Mutation review of a minibinder against a Treponema HMA2 domain-containing protein

The target, an HMA2 domain-containing protein from Treponema sp., possibly just one domain of it: MNISSFFPGRIRIRDEVLKDAEISGALRAAIESHEAIKNIDHNLRTGSVLIEYYVSKLPVEKLLTFQKELMELQQLCEHYNGKDKSAILKKIGELKEKLAL

The starting design, a 66-residue minibinder: MKIEDLLQLIKKLLSRLRKRRFFKAFLALIIEATEANTTDTERIESILEKIIEILKEELEEEKEEQ

This is the structural model for those sequences.
């Protein structure tokens, strides 16, 4: 488990699935238009994404409804073997749609 | 429990959880947003207590996976 850095208004996540351009692109596409997102910077070589956001715009009550979906995504990523990419992409798409509501 | 006590317990539980990278980031985000955007003390306490319950469940599941 490697959360590379964490402090107010900024979070960095490192994971092997983020070395895949399609998965990283889907994550960016899922969140980049949300008003809370300031900047997204990813490094495919290290499997790292840095997300900068406006804390005051984070939708607390909506985020609380994502527990089950985020755990399911977490489990898919933990069992990622290079073959389960379609399931991960589908879950990211579902999260994108729920976030837009 | 006071908000400070709840946050200290959450920090301890998060440090014991070795996996769950996305989920830990998600919980940290909720905590940050709650502290910044929620003014009702009872609501803050309720959210933090829920996070503690979630963390305890995940620590138990992580232990069983080892």
């Amino acid at each position: 488990m490697n959360i590379s850095s964490f402090f107010p208004g900024r979070i960095r996540i490192r994971d092997e699935v983020l070395k895949d351009a399609e998965i990283s692109g889907a994550l960016r596409a899922a969140i980049e238009s949300h008003e809370a997102i300031k900047n997204i910077d990813h490094n495919l070589r290290t499997g790292s994404v840095l997300i900068e956001y406006y804390v005051s715009k984070l939708p607390v009550e909506k985020l609380l409804t994502f527990q089950k979906e985020l755990m399911e995504l977490q489990q898919l990523c933990e069992h990622y073997n290079g073959k389960d990419k379609s399931a991960i992409l589908k879950k990211i798409g579902e999260l994108k749609e729920k976030l837009a509501l | 429990m006071k908000i400070e006590d709840l946050l200290q317990l959450i920090k301890k539980l998060l440090s014991r959880l070795r996996k769950r990278r996305f989920f830990k980031a998600f919980l940290a985000l909720i905590i940050e947003a709650t502290e910044a955007n929620t003014t009702d003390t009872e609501r803050i306490e309720s959210i933090l207590e829920k996070i503690i319950e979630i963390l305890k469940e995940e620590l138990e599941e992580e232990k069983e996976e080892q």

The site combines a helical stretch of the target, from about V60 to E78, with the strand residues I11, I13 and Y53 and the loops nearby. The binder lays its second helix along this largely hydrophobic surface, with F22 and F23 near target Q74, F26 and I30 near L63, and E32 and N37 making hydrogen bonds around Y53 and V55. Its third helix runs beside the target's helical stretch. All structures here are computed, so every effect on binding is a prediction and not a measurement. Each trial mutates the running best and is compared with it.

Trial 1. T38->V changes a binder loop residue just past helix 2, where the threonine only grazes target V60. The predicted effect is positive, and the mutation is carried forward. The valine now packs against V60. It has nearly the shape of threonine, with a methyl in place of the hydroxyl, so the gain probably comes from offering a fully nonpolar surface to a nonpolar neighbor.

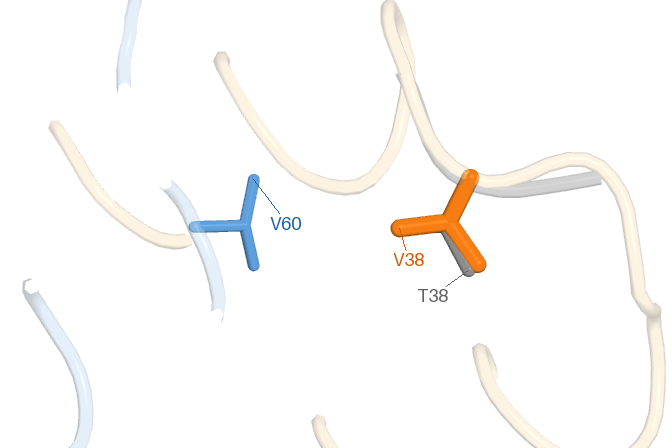
T38->V beside target V60, with the old side chain in gray, the new one in orange and the target in blue. The close-ups each come from a single predicted structure, whose polar contacts are dashed; the text counts only contacts that most of the models share.

Trial 2. R43->E reverses a charge on binder helix 3, where the arginine forms a salt bridge with target E61. This is predicted to weaken binding, and R43 stays. The glutamate sits close to E61, so an attractive pair becomes a repulsive one. Both the lost bridge and the new repulsion are likely to contribute.

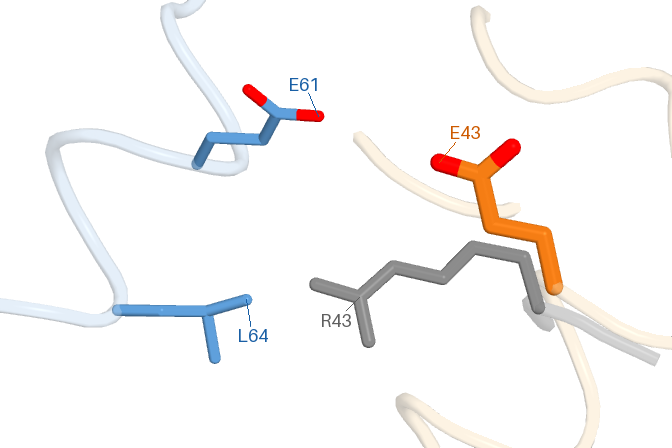
R43->E with target E61 and L64.

Trial 3. F23->R replaces a ring on binder helix 2 that packs against target Q67, L70 and M71, at a position whose backbone hydrogen-bonds to Q74. The predicted effect is strongly negative, and the mutation is dropped. The arginine merely brushes Q67 and M71, and the backbone bond is gone. Binder F22 picks up contacts with target M1 and L70, but binder R20 loses its packing on Q74 and its salt bridge with E78, and R21 loses its backbone bond to Q74. A flexible, charged side chain seems a poor cover for this hydrophobic patch, and the neighboring contacts appear to loosen with it.

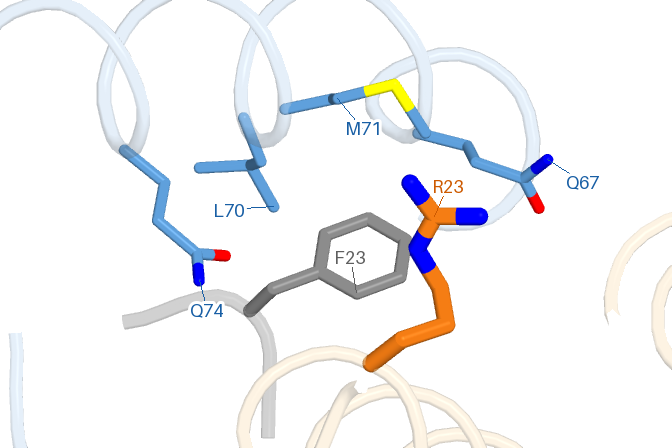
F23->R with target Q67, L70, M71 and Q74.

Trial 4. K19->R alters the binder loop before helix 2, where the lysine makes glancing contact with target E78. Predicted binding is about the same, so K19 remains. The arginine is just as marginal, although binder R20 gains packing against E78. Exchanging one positive side chain for another probably matters little when neither engages the acid.

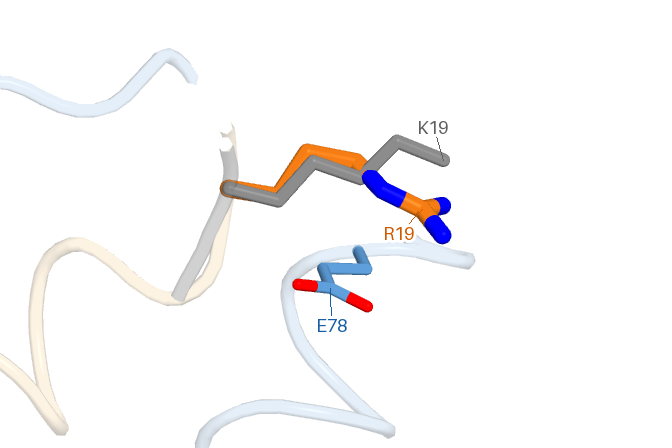
K19->R with target E78.

Trial 5. R21->P falls at the start of binder helix 2, where the arginine's backbone hydrogen-bonds to target Q74. The mutation is predicted to strengthen binding and joins the running best. The proline packs against target D15, and the backbone now bonds to N2 instead. Binder R18 gains a salt bridge with E78 and F23 gains packing on Q74, while F23 leaves target Q67 and L29 leaves L63. Proline often suits the first turn of a helix, and it may steady this one, though with gains and losses so spread out, no single contact explains the result.

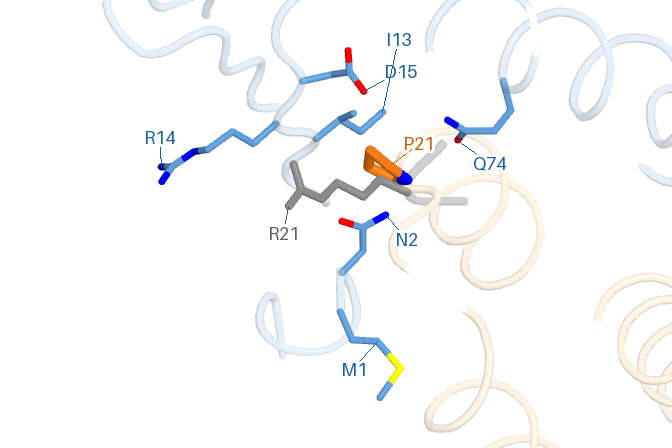
R21->P with target M1, N2, I13, R14, D15 and Q74.

Trial 6. L14->I swaps isomers on binder helix 1, where the leucine packs against target I3. The predicted effect is neutral, and the leucine is retained. Isoleucine makes no steady contact with the target, which suggests that this touch on the target's N-terminal loop contributes little.

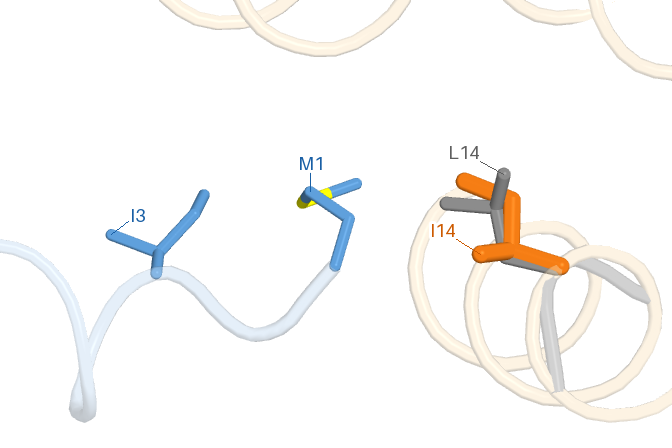
L14->I with target M1 and I3.

Trial 7. E57->S shortens a residue on binder helix 3 that has no steady target contact. Predicted binding hardly moves, and the running best stands. The serine does not engage the target either, so removing this charge presumably leaves the interface as it was.

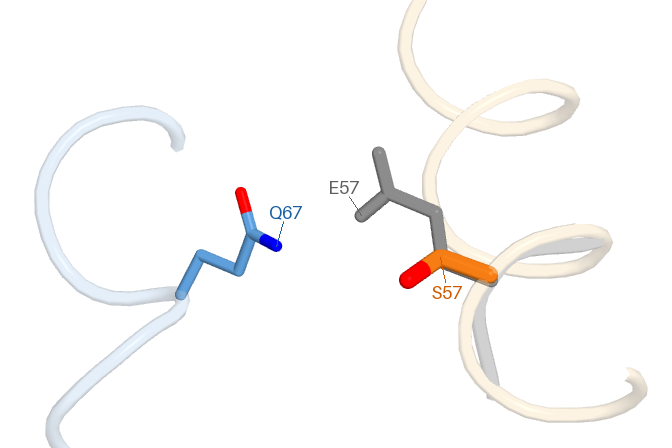
E57->S with target Q67.

Trial 8. K50->M removes a charge from binder helix 3, where the lysine only skims target Q67. No clear change in binding is predicted, and the mutation is set aside. The methionine lightly touches target L64, and binder R18 loses its salt bridge with E78. The new side chain probably buries too little surface to profit from being hydrophobic.

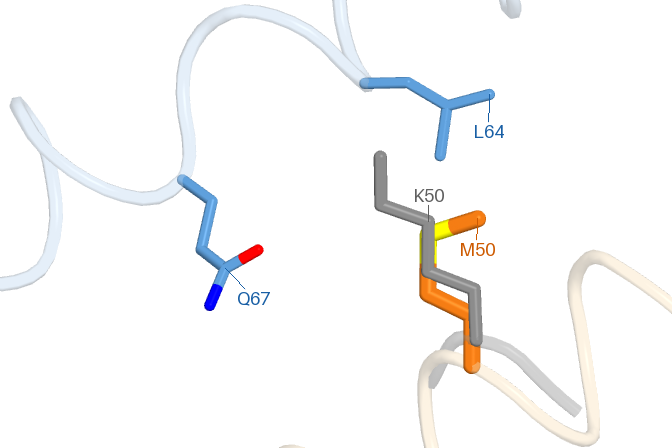
K50->M with target L64 and Q67.

Trial 9. E58->K reverses a charge further along binder helix 3, where the glutamate packs against target M71. The predicted effect is again neutral, so E58 is kept. Lysine rests on M71 as well, and binder L29 gains a contact with target I11. Because methionine is uncharged, the contact likely relies on the aliphatic part of the side chain, which both residues supply.

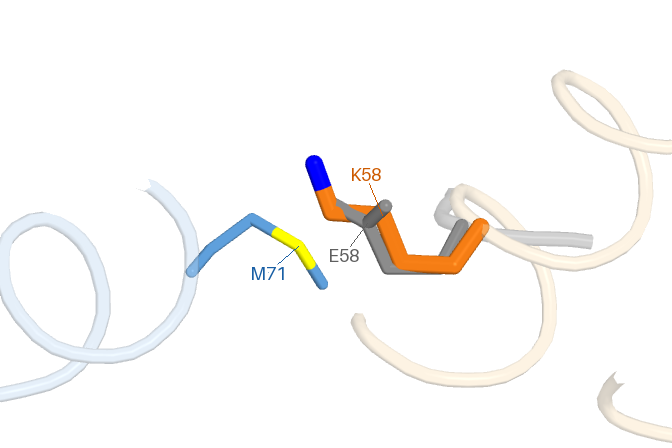
E58->K with target M71.

Trial 10. F23->I and F26->Y change binder helix 2 together. F23 packs against target L70, M71 and Q74 and has a backbone bond to Q74, while F26 lies against L63, F66, Q67 and L70. The pair is predicted to strengthen binding, and both are carried forward. I23 preserves the contacts of the phenylalanine, as arginine did not, so this position seems to need hydrophobic bulk but not a ring. Y26 keeps the old packing and adds hydrogen bonds to the backbone of target L63, L64 and Q67. Elsewhere, binder R20 gains packing on E78, R18 loses its salt bridge to it, and E65 brings a like charge near it. The tyrosine's new bonds are a plausible source of the gain, but neither mutation is tested alone.

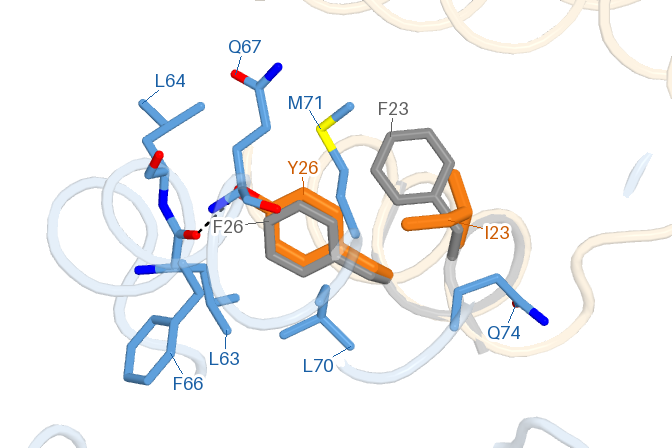
F23->I and F26->Y with target L63, L64, F66, Q67, L70, M71 and Q74.

Trial 11. K11->D and Y26->R are made together. K11, on binder helix 1, packs against target M1, and Y26 makes the packing and hydrogen bonds just described. The predicted effect is negative, and neither is kept. D11 has no steady target contact. R26 still bonds to the backbone of L63 and L64, but loses the bond to Q67 and the packing on L63. Binder I23 also leaves L70 and N37 loses its bond to L58, while E32 gains packing on V55. Putting a charge in place of a ring among hydrophobic residues is the likelier cause, though the trial cannot separate the mutations.

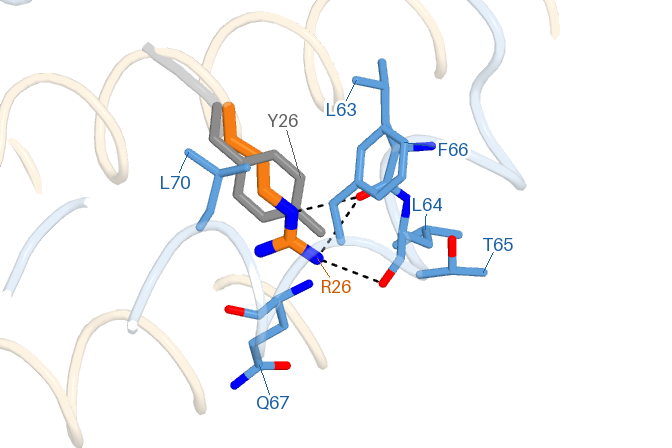
Y26->R with target L63, L64, T65, F66, Q67 and L70.

Trial 12. K50->M is tried on the present running best, in which the lysine packs against target L64 and hydrogen-bonds to Q67. Predicted binding is essentially unchanged, and K50 stays. The methionine gives up the hydrogen bond and only grazes L64, while binder F22 gains packing on target L73. Even when the lysine is better engaged, its contacts appear dispensable.

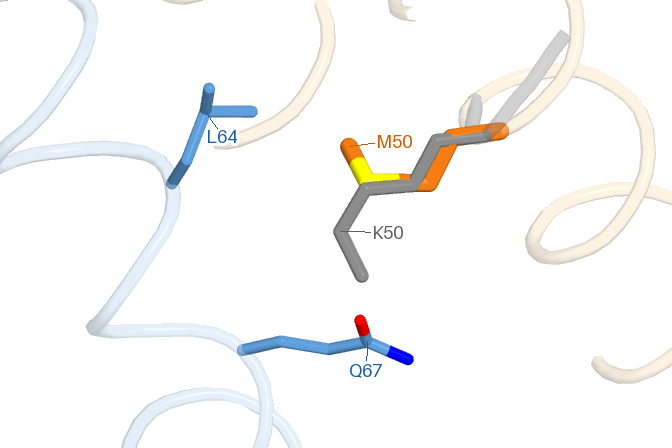
K50->M with target L64 and Q67.

Trial 13. L29->I changes the branching of a residue on binder helix 2 that packs against target Y53 and L58. The prediction is level with the running best, which keeps L29. Isoleucine touches the same partners, so this patch seems to accept either shape of aliphatic side chain.

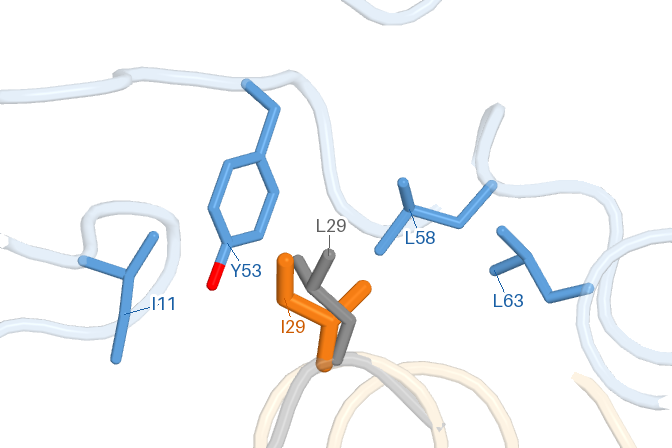
L29->I with target I11, Y53, L58 and L63.

Trial 14. K11->E reverses the charge of the binder lysine that rests on target M1. The predicted effect is negligible, and the mutation is not adopted. The glutamate packs against target N2 instead. That an acid is tolerated here points further toward Y26->R as the problem in trial 11, although the shorter aspartate need not behave like glutamate.

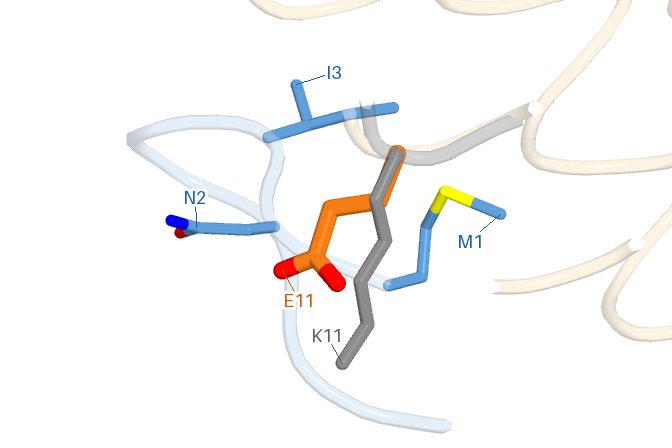
K11->E with target M1, N2 and I3.

Trial 15. N37->T alters the end of binder helix 2, where the asparagine hydrogen-bonds to the backbone of target V55 and L58 and packs against S56. Binding is predicted to stay about the same, and N37 remains. Threonine keeps only the S56 contact. The contacts do not explain why losing the hydrogen bonds costs so little.

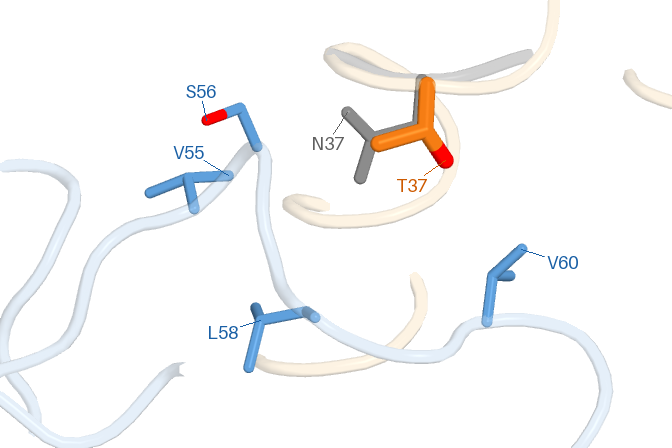
N37->T with target V55, S56, L58 and V60.

Trial 16. A36->E puts a longer, charged side chain on binder helix 2, where the alanine packs against target V55. The predicted effect is neutral, leaving A36 in place. The glutamate reaches both V55 and S56, and binder E32 gains packing on target P8. The position evidently has room, but the added contact may be offset by the cost of partly shielding a charge from water.

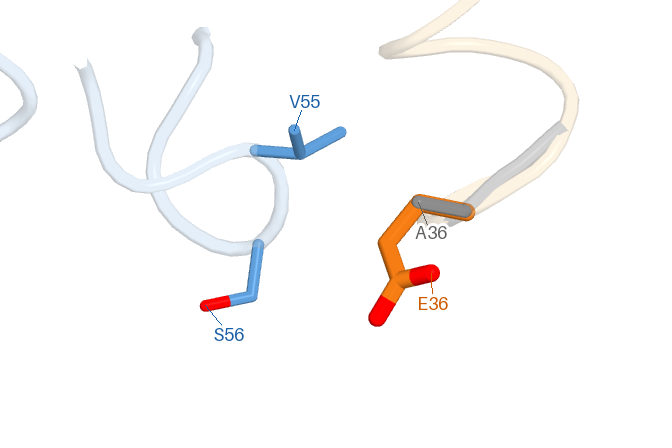
A36->E with target V55 and S56.

Trial 17. K11->R keeps the positive charge of the binder residue that touches target M1. Predicted binding shows no real difference, and K11 is retained. The arginine packs against target I3. Lysine, glutamate and arginine each find a different partner on the target's N-terminal loop with similar results, which suggests a loose, peripheral contact.

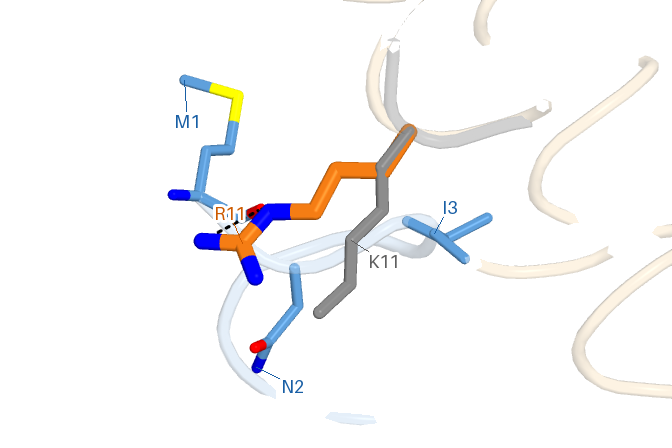
K11->R with target M1, N2 and I3.

The best design overall is the one from trial 10, which carries R21->P, F23->I, F26->Y and T38->V. It is predicted to bind far better than the starting design, and its interface is modeled with confidence.

Its sequence: MKIEDLLQLIKKLLSRLRKRPFIKAYLALIIEATEANVTDTERIESILEKIIEILKEELEEEKEEQ

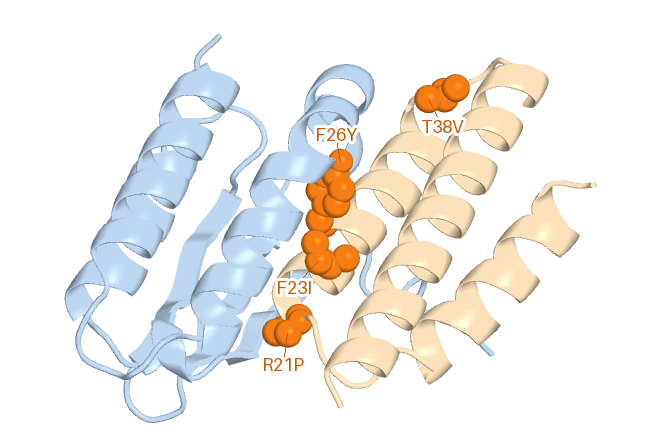
The whole final complex, with the target in pale blue, the binder in pale orange and the side chains that differ from the start as orange spheres.

For this target, the predictions favor a binder helix with a continuous hydrophobic face. Binder position 23 wants a nonpolar side chain against target L70 and M71, and position 26 an aromatic ring against L63, F66, Q67 and L70. The best pairing seen is isoleucine with tyrosine, which also hydrogen-bonds to the target's backbone. Position 29 takes leucine or isoleucine against Y53 and L58. Binder F22, seated among target I13, V17, L18 and C77, also carries much of the modeled interface, along with A25, I30, A33 and the bonds from E32 to G9 and Y53, though none of these is tested by mutation.

Around that face, the predictions favor proline at binder position 21, a small nonpolar side chain at 38 against target V60, and arginine at 43 opposite E61. They argue against arginine at 23, an acid at 43 and, less certainly, arginine at 26. The mutations tried singly at binder positions 11, 14, 19, 36, 37, 50, 57 and 58 make little predicted difference, so these appear to be the more forgiving places to vary.